# Side-chain swaps in a minibinder against a STAS domain protein

The target was a STAS domain-containing protein from Streptomyces, and the sequence used may represent one domain of it. Its binding site combined short stretches of helix with neighboring loops.

Target sequence: MRIPFTVTHTRSDRGRADVLSPAGEIDHEARPALERTLDALSRPVGQVHLDMARVTFMDSAGLHFLARLELLVGLDGGRLRVTGLGAQPSRVVDLARTLPSLPDLLVSADCVR

The starting design was an 88-residue minibinder: MSLEERFERELDRKIKRIKRRAKRELSPKKQKKFDKHLENAKEFFLSIIKRVVEENGENSEETEEDFEELLEIFEKFLEYILEYFIER

Predicted structure:
């Protein structure tokens, strides 16, 4: 049985702090949930913690999401913290950092594997 | 032909090559899932080259450098995805 992709989104009452906890495989089928999550961010974006510990795989949909998130955080002057990048997502991110014409992925983020 | 059309043809060539490898190494069910990821990757990289052209112009030295770099990255990206399906 396939575990459906989900995103848990928690907001702090004390400010513009968002915790995003995706789970499963980030592919094109995950896009609607990821887009809803981006639309639901507190604006202006303040503190965002992206917990990737439950993400086992990602393809280009994951890169698109990370690029959008990093851009939104940067435009609003917020801070992004990324934790739990597994081996496969980490390799994909490392490769994607060399892509031209995209915001530098996770340059401002504190990444912990 | 436009640079974008040339880029798409190179993406298709790399997709054809990795599909031959996937046919040898993956079950038919996994091949079907893998094919969907290839199409998603193609759309993503096509969007990138379009932005490169919009920002730097179709005939610039920067665009030609990005063209070659994007193809190299695309190939490695497909390999990372395939490796995931092989290990599962």
């Amino acid at each position: 049985m396939r575990i459906p992709f989900t995103v848990t989104h928690t907001r702090s009452d004390r400010g513009r702090a968002d915790v995003l906890s995706p789970a499963g495989e980030i592919d094109h089928e995950a896009r609607p949930a990821l887009e809803r999550t981006l639309d639901a961010l507190s604006r202006p974006v303040g503190q965002v913690h992206l917990d990737m510990a439950r993400v086992t795989f990602m393809d280009s949909a994951g890169l698109h999401f990370l690029a959008r998130l990093e851009l939104l955080v940067g435009l609003d002057g917020g801070r992004l913290r990324v934790t739990g990048l597994g081996a496969q997502p980490s390799r994909v991110v490392d490769l994607a950092r060399t892509l031209p014409s995209l915001p530098d992925l996770l340059v401002s983020a504190d990444c912990v594997r | 032909m436009s640079l974008e059309e040339r880029f798409e043809r190179e993406l298709d060539r790399k997709i054809k090559r990795i599909k031959r490898r996937a046919k040898r190494e993956l079950s038919p069910k996994k091949q079907k899932k893998f094919d969907k990821h290839l199409e998603n990757a193609k759309e993503f990289f096509l969007s990138i080259i379009k932005r490169v052209v919009e920002e730097n112009g179709e005939n610039s030295e920067e665009t030609e450098e990005d063209f070659e770099e994007l193809l190299e990255i695309f190939e490695k990206f497909l390999e990372y995805i395939l490796e995931y399906f092989i290990e599962r």

Binder helices 2 and 3 lay across target residues F57 to H64, the target helix bearing R91, V92 and L95, and the loop from T98 to L102. All structures and binding effects described here were computed, not measured. Each round applied one or two swaps to the best design so far, called the current lead, and was judged against it.

## Round 1: F44Y/F45L

Both swaps fell in helix 2 of the binder. F44 rested against target S60, L63, H64, L99 and L102, while F45 touched only L99.

Computed binding went down, and the starting design remained the current lead. The variant could not be placed reliably on the target, so there were no new contacts to explain the loss or assign it to either swap.

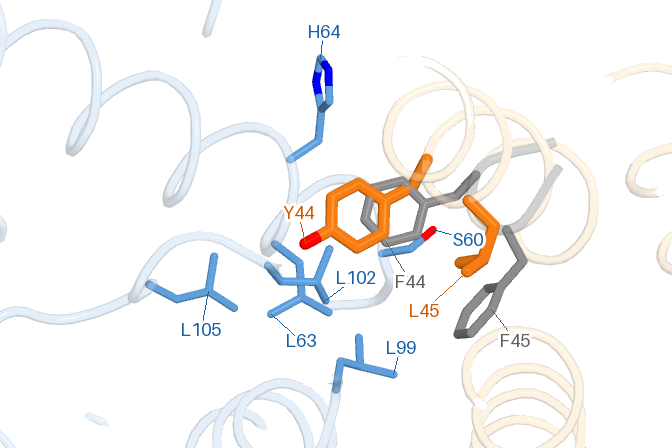
F44Y/F45L near target S60, L63, H64, L99 and L102, with old side chains in gray, new ones in orange and target residues in blue. Throughout, dashed lines are the polar contacts of just the one model drawn; the text goes by what most predictions agree on, which may be fewer bonds.

## Round 2: N40D/F45L

F45L, beside target L99, was next paired with N40D. Binder N40 lay against target H28 and made a backbone hydrogen bond to S60.

Predicted binding was essentially unchanged, and the pair was not kept. D40 retained the backbone bond but brought its negative charge near target D59. L45 made no lasting contact, and binder E55 lost its hydrogen bond to target S101. The tolerance of F45L here suggested that F44Y had been the liability in round 1.

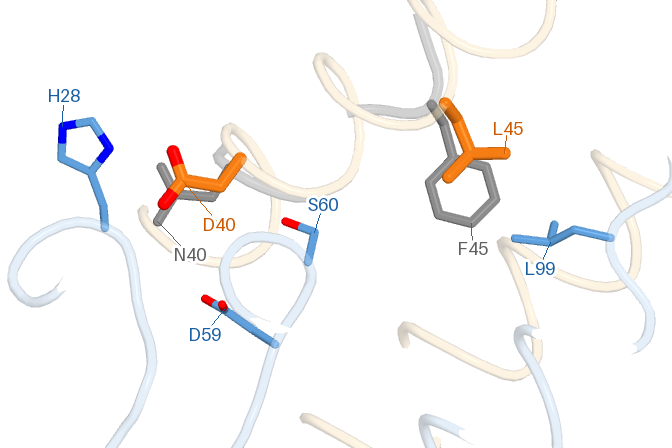
N40D/F45L with target H28, D59, S60 and L99.

## Round 3: F77Y/Y84W

Two aromatic residues changed in binder helix 3. F77 contacted target D59, S60, L63 and V92, and Y84 lay on target F57 while hydrogen bonding to E25.

The variant was a far better predicted binder and became the current lead. Y77 stayed against target D59 and S60 and added a hydrogen bond to the S60 backbone. W84 gave up the E25 bond but spanned target F57 and Q88. Elsewhere, binder N40 gained hydrogen bonds to target R31 and S60, and binder I73 left target L95. The new hydroxyl may have anchored the helix while the larger indole covered more surface, although their shares could not be separated.

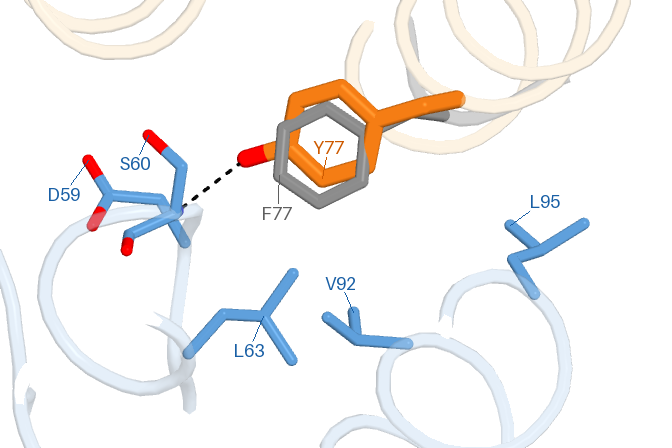
F77Y among target D59, S60, L63, V92 and L95.

## Round 4: F45R/E69D

Binder F45, which touched target L99, became arginine. E69 in helix 3, which only grazed target T98 and P100, was shortened to aspartate.

These swaps were predicted to weaken binding and were dropped. D69 had no steady partner. R45 and binder Y77 each gained a hydrogen bond to target S60, while binder N40 and A41 lost theirs. Arginine may have disturbed an existing polar network, so that a new hydrogen bond brought no net benefit.

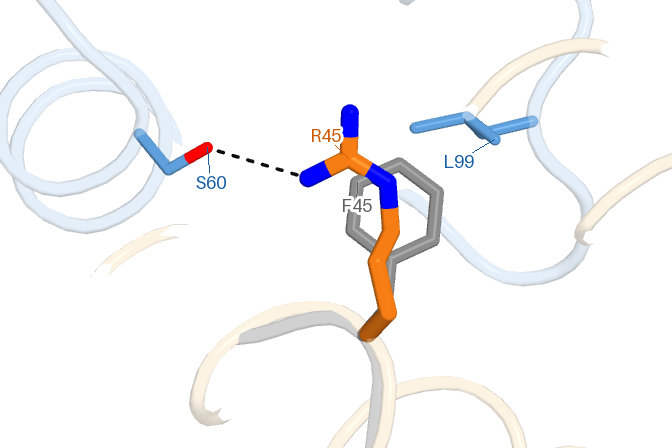
F45R beside target S60 and L99.

## Round 5: K33R/E55T

These swaps sat at opposite ends of the binding face of helix 2. Binder K33 had no consistent target contact, and E55 just brushed target S101.

Computed binding fell, leaving the current lead in place. R33 formed a salt bridge with target E25 but also approached the positive target R2. T55 made no stable contact, and binder F44 lost target L102. Repulsion and lost packing plausibly outweighed the salt bridge.

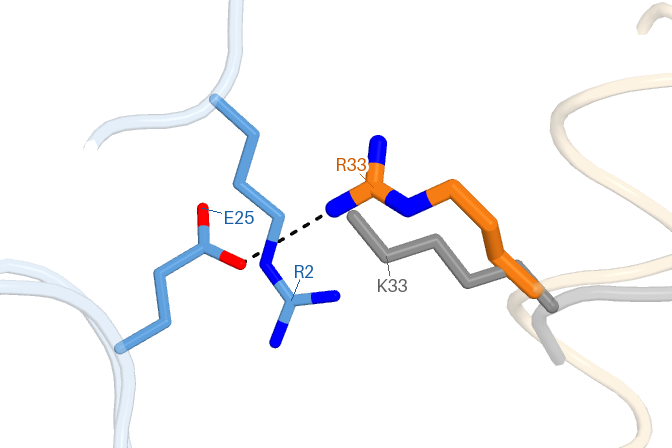
K33R with target R2 and E25.

## Round 6: E69K

A single swap reversed the charge of binder E69, which made only glancing contact with target T98 and P100.

Computed binding went up, and E69K was carried forward. K69 settled against T98 and hydrogen bonded to its backbone. Lysine can donate a hydrogen bond to a backbone carbonyl, which a carboxylate cannot, and this probably turned a marginal position into a useful one.

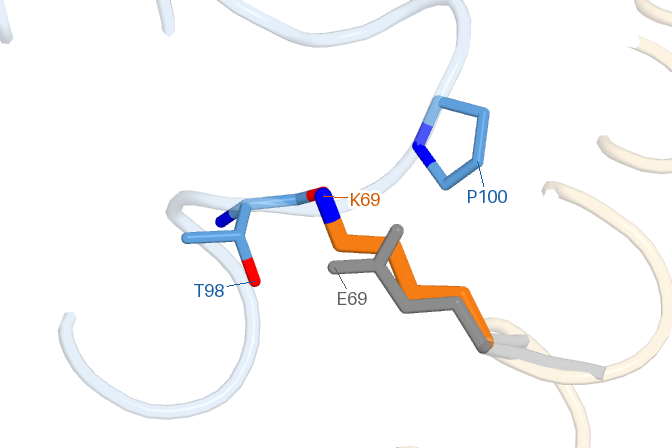
E69K next to target T98 and P100.

## Round 7: I73F/W84L

In binder helix 3, one side chain grew and another shrank. I73 contacted target T98 and L99, and W84 covered target F57 and Q88.

The result was a much poorer predicted binder and was discarded. No dependable model of the complex emerged. Phenylalanine may have crowded the target loop, or leucine may have covered too little of F57, but neither idea could be checked.

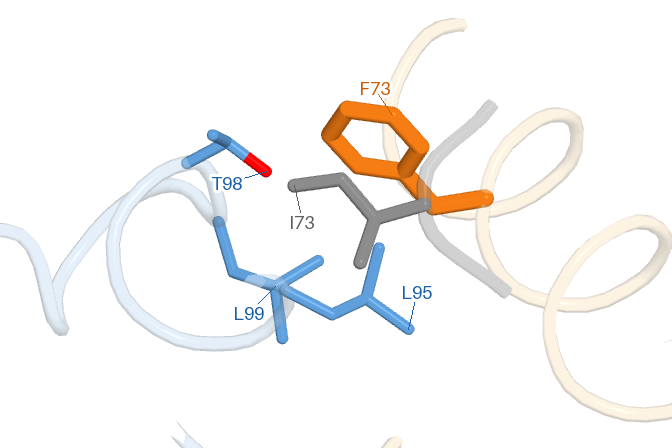
I73F near target L95, T98 and L99.

## Round 8: E43W/Y77S

Binder E43, in helix 2, formed a salt bridge with target R31. Binder Y77 lay against target D59 and S60 and bonded to the S60 backbone.

Replacing both sent computed binding sharply down, and the current lead stood. The variant's position on the target was uncertain. Tryptophan cannot form a salt bridge and serine lacks the reach of tyrosine, so either swap could have contributed.

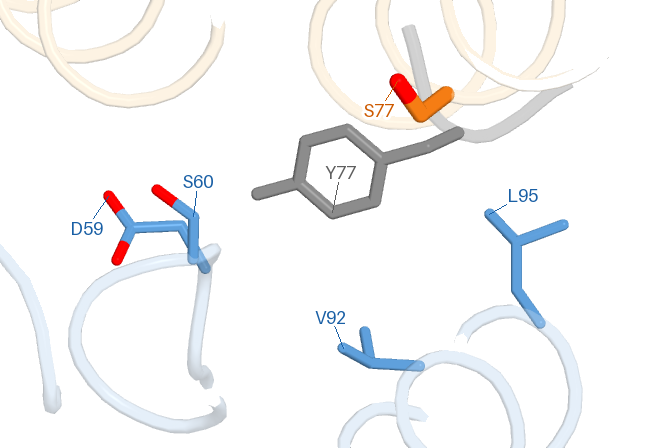
Y77S with target D59, S60, V92 and L95.

## Round 9: K36R/Y77F

Binder K36, which leaned on target H28 from helix 2, became arginine. Y77 reverted to phenylalanine, removing the hydroxyl that bonded to the target S60 backbone.

The pair was predicted to weaken binding greatly and was rejected. R36 formed a salt bridge with target E29, and F77 touched target D59, S60, L63, V92 and L95. Elsewhere the binder gained contacts with target L95 and R91 but lost some with L102 and Q88. Taken with round 3, this suggested that extra packing could not replace the tyrosine hydrogen bond, although neither round isolated it.

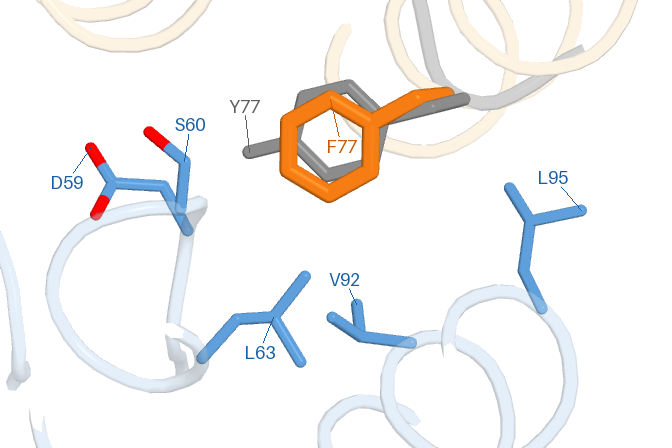
Y77F amid target D59, S60, L63, V92 and L95.

## Round 10: Y80K

Lysine replaced binder Y80, whose ring extended from helix 3 across target Q88, R91, V92 and L95.

Computed binding dropped steeply, so tyrosine stayed. No trustworthy binding arrangement was found. A likely explanation was that a flexible, charged chain substituted poorly for a broad ring, especially beside the positive target R91.

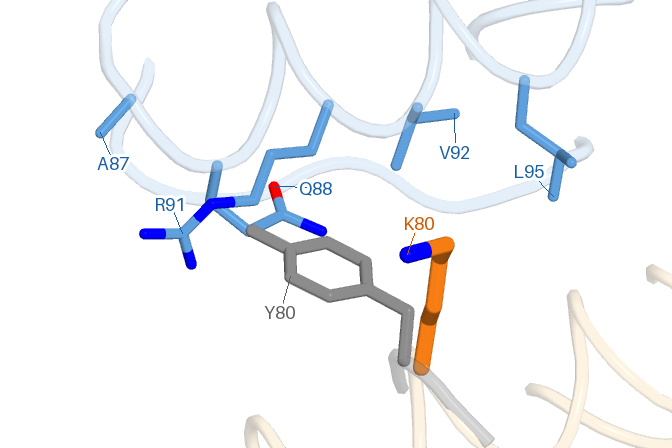
Y80K against target Q88, R91, V92 and L95.

## Round 11: Y77N

Binder Y77, the partner of target D59 and S60, was now changed on its own, to asparagine.

This variant was a far poorer predicted binder and was set aside. It had no well-defined placement on the target. Like serine, asparagine can form hydrogen bonds but is short, which implied that the position needed the length and surface of the ring as well as a polar tip.

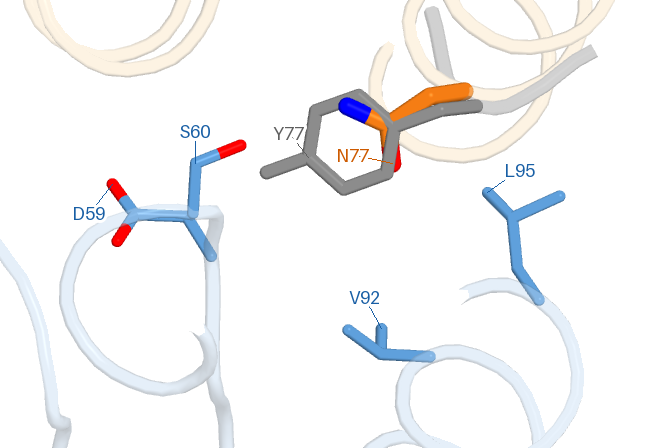
Y77N near target D59, S60, V92 and L95.

## Round 12: Y80F

This swap removed only the hydroxyl from binder Y80, which contacted target Q88, R91, V92 and L95.

Computed binding declined, and the current lead was retained. F80 kept Q88, R91 and V92 but lost L95, which binder I73 picked up, while binder I48 lost target L102. The loss was milder than with lysine, suggesting that the ring did much of the work. The hydroxyl had shown no hydrogen bond to the target, but may have helped position that ring.

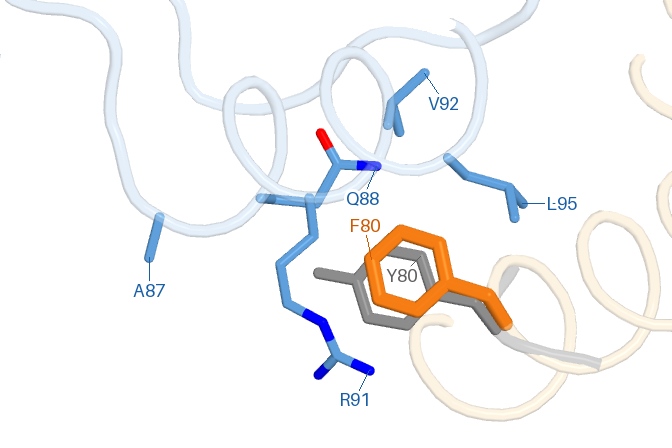
Y80F alongside target Q88, R91, V92 and L95.

## Round 13: A41K

Binder A41, in helix 2, made a backbone hydrogen bond to target S60. Its methyl group was exchanged for the long side chain of lysine.

The swap was predicted to weaken binding severely and was not adopted. The complex could no longer be modelled with confidence. Because the chains approached so closely here, there was probably no room for lysine.

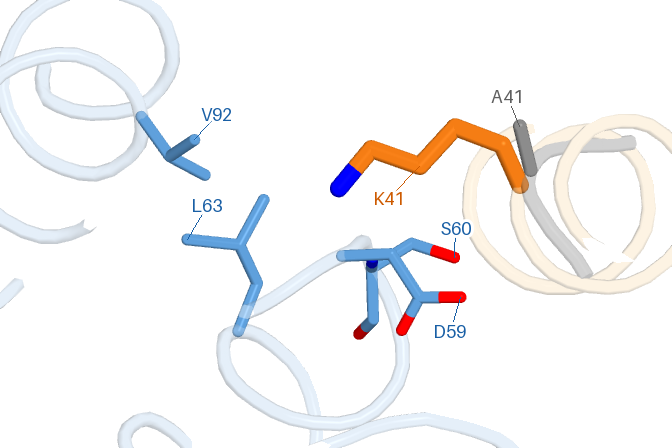
A41K, laid onto the pose of the current lead, with target D59, S60, L63 and V92.

## Round 14: L70F

Binder L70 rested on target P100 from helix 3 and was enlarged to phenylalanine.

Computed binding held about level, so leucine was kept. F70 reached target L99, P100 and S101, and binder K69 also met P100, but binder I48 lost target L99 and L102. The larger ring appeared to redistribute packing around the loop without improving it.

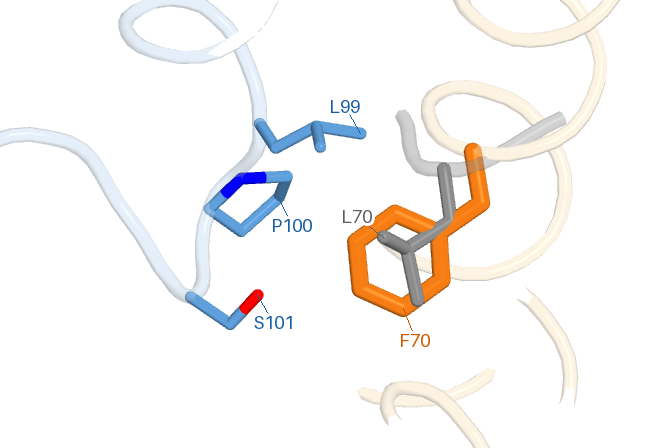
L70F beside target L99, P100 and S101.

## Round 15: D66I

Binder D66, a turn earlier in helix 3, also touched target P100. It was replaced by the hydrophobic isoleucine.

The variant was a poorer predicted binder and went no further. I66 still contacted P100, and binder N40 gained a contact with target A61. These contacts did not explain the decline.

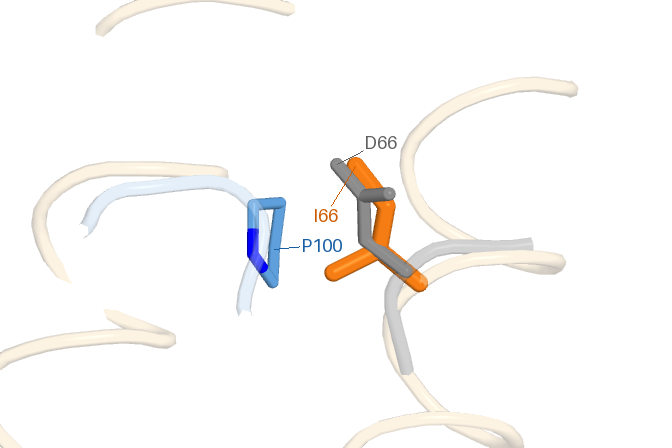
D66I next to target P100.

## Round 16: F44Y/K69Y

Two binder residues became tyrosine. F44 sat against target S60, L63, H64 and L102, and K69 lay along target T98, bonded to its backbone.

Computed binding went down by a wide margin, and neither swap was kept. Y44 hydrogen bonded to target S101 but lost L102. Y69 still touched and bonded to T98, though no longer through the target backbone. Binder I48 shifted from target L102 to P100, and binder F85 lost target F57. F44Y had now appeared in two weakened predictions, hinting that a hydroxyl fitted this largely nonpolar patch badly, although K69Y may have shared the blame.

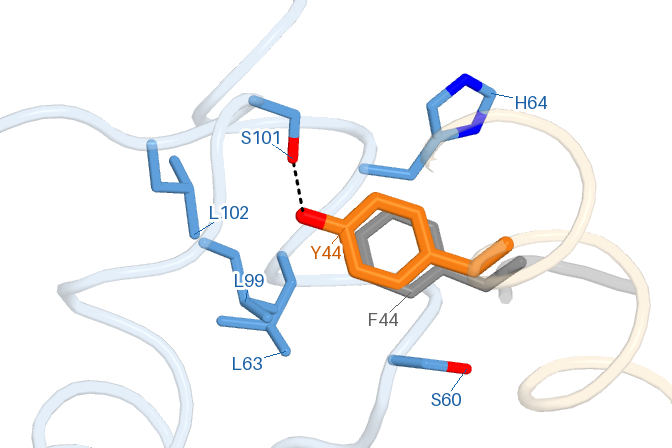
F44Y among target S60, L63, H64, S101 and L102.

## Round 17: K36Y

Tyrosine replaced binder K36, which contacted target H28 at the edge of the site.

The change was predicted to weaken binding, and lysine remained. Y36 touched the same histidine, so the contacts offered no clear cause. Lysine may have suited the nearby acidic target D27 and E29, but the paired arginine swap in round 9 could not confirm a preference for positive charge.

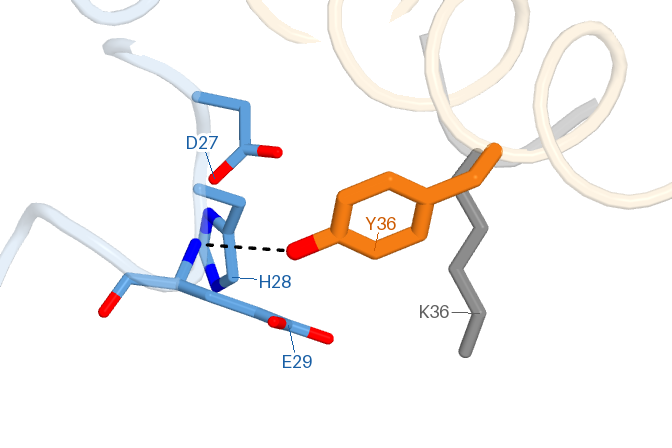
K36Y with target D27, H28 and E29.

## Round 18: N40G/R88Q

Binder N40 hydrogen bonded to target R31 and D59 and made a backbone bond to S60. Binder R88, at the end of the chain, had no persistent target contact.

Computed binding rose, and the variant became the current lead. G40 preserved the backbone bond to S60, while the binder's new Q88 remained unengaged. The asparagine side-chain bonds were evidently dispensable, and removing that side chain may have eased the fit of helix 2 against the target. An indirect effect of R88Q could not be excluded.

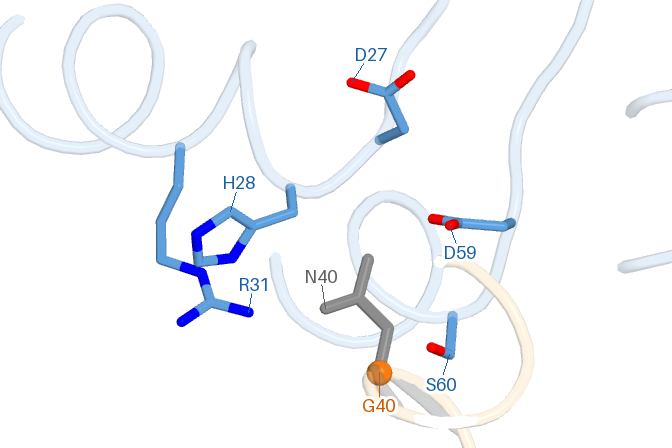
N40G near target H28, R31, D59 and S60.

## The resulting design

The best design carried N40G/E69K/F77Y/Y84W/R88Q. It was a far better predicted binder than the starting design, and its interface was modelled with confidence.

Final sequence: MSLEERFERELDRKIKRIKRRAKRELSPKKQKKFDKHLEGAKEFFLSIIKRVVEENGENSEETEEDFEKLLEIFEKYLEYILEWFIEQ

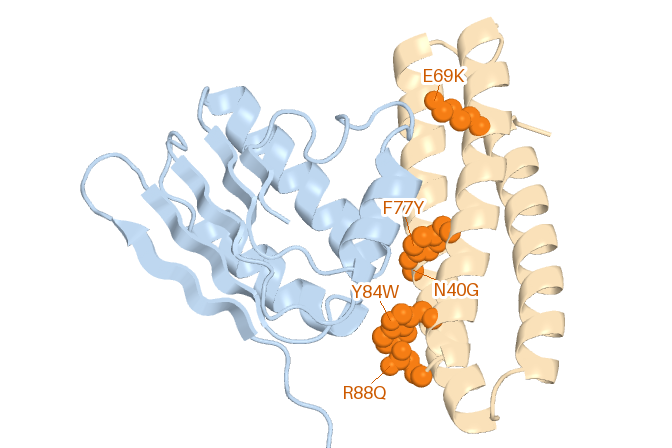
The whole final complex, with the target in pale blue, the binder in pale orange and side chains that differ from the start as orange spheres.

## What the predictions favored

The predictions favored a close fit around target D59 and S60. Binder position 77 did best with tyrosine, which combined ring packing with a hydrogen bond to the S60 backbone. Small residues suited binder positions 40 and 41, where glycine and alanine made backbone bonds to the same serine.

Aromatic side chains surrounded this center: binder F44 on target L63 and H64, binder Y80 along the target helix from Q88 to L95, and binder W84 on target F57. Of these, only position 80 was tested alone. At the target loop, lysine was preferred at binder position 69, where it reached the T98 backbone. Binder H37, I48, V52, I81 and F85 also lined the interface but were never varied.

The swaps to avoid were short polar residues at binder position 77, lysine at 41 or 80 and probably tyrosine at 44, with smaller predicted penalties for Y80F, D66I and K36Y. New salt bridges and extra packing did not reliably raise computed binding when established contacts were lost along the way.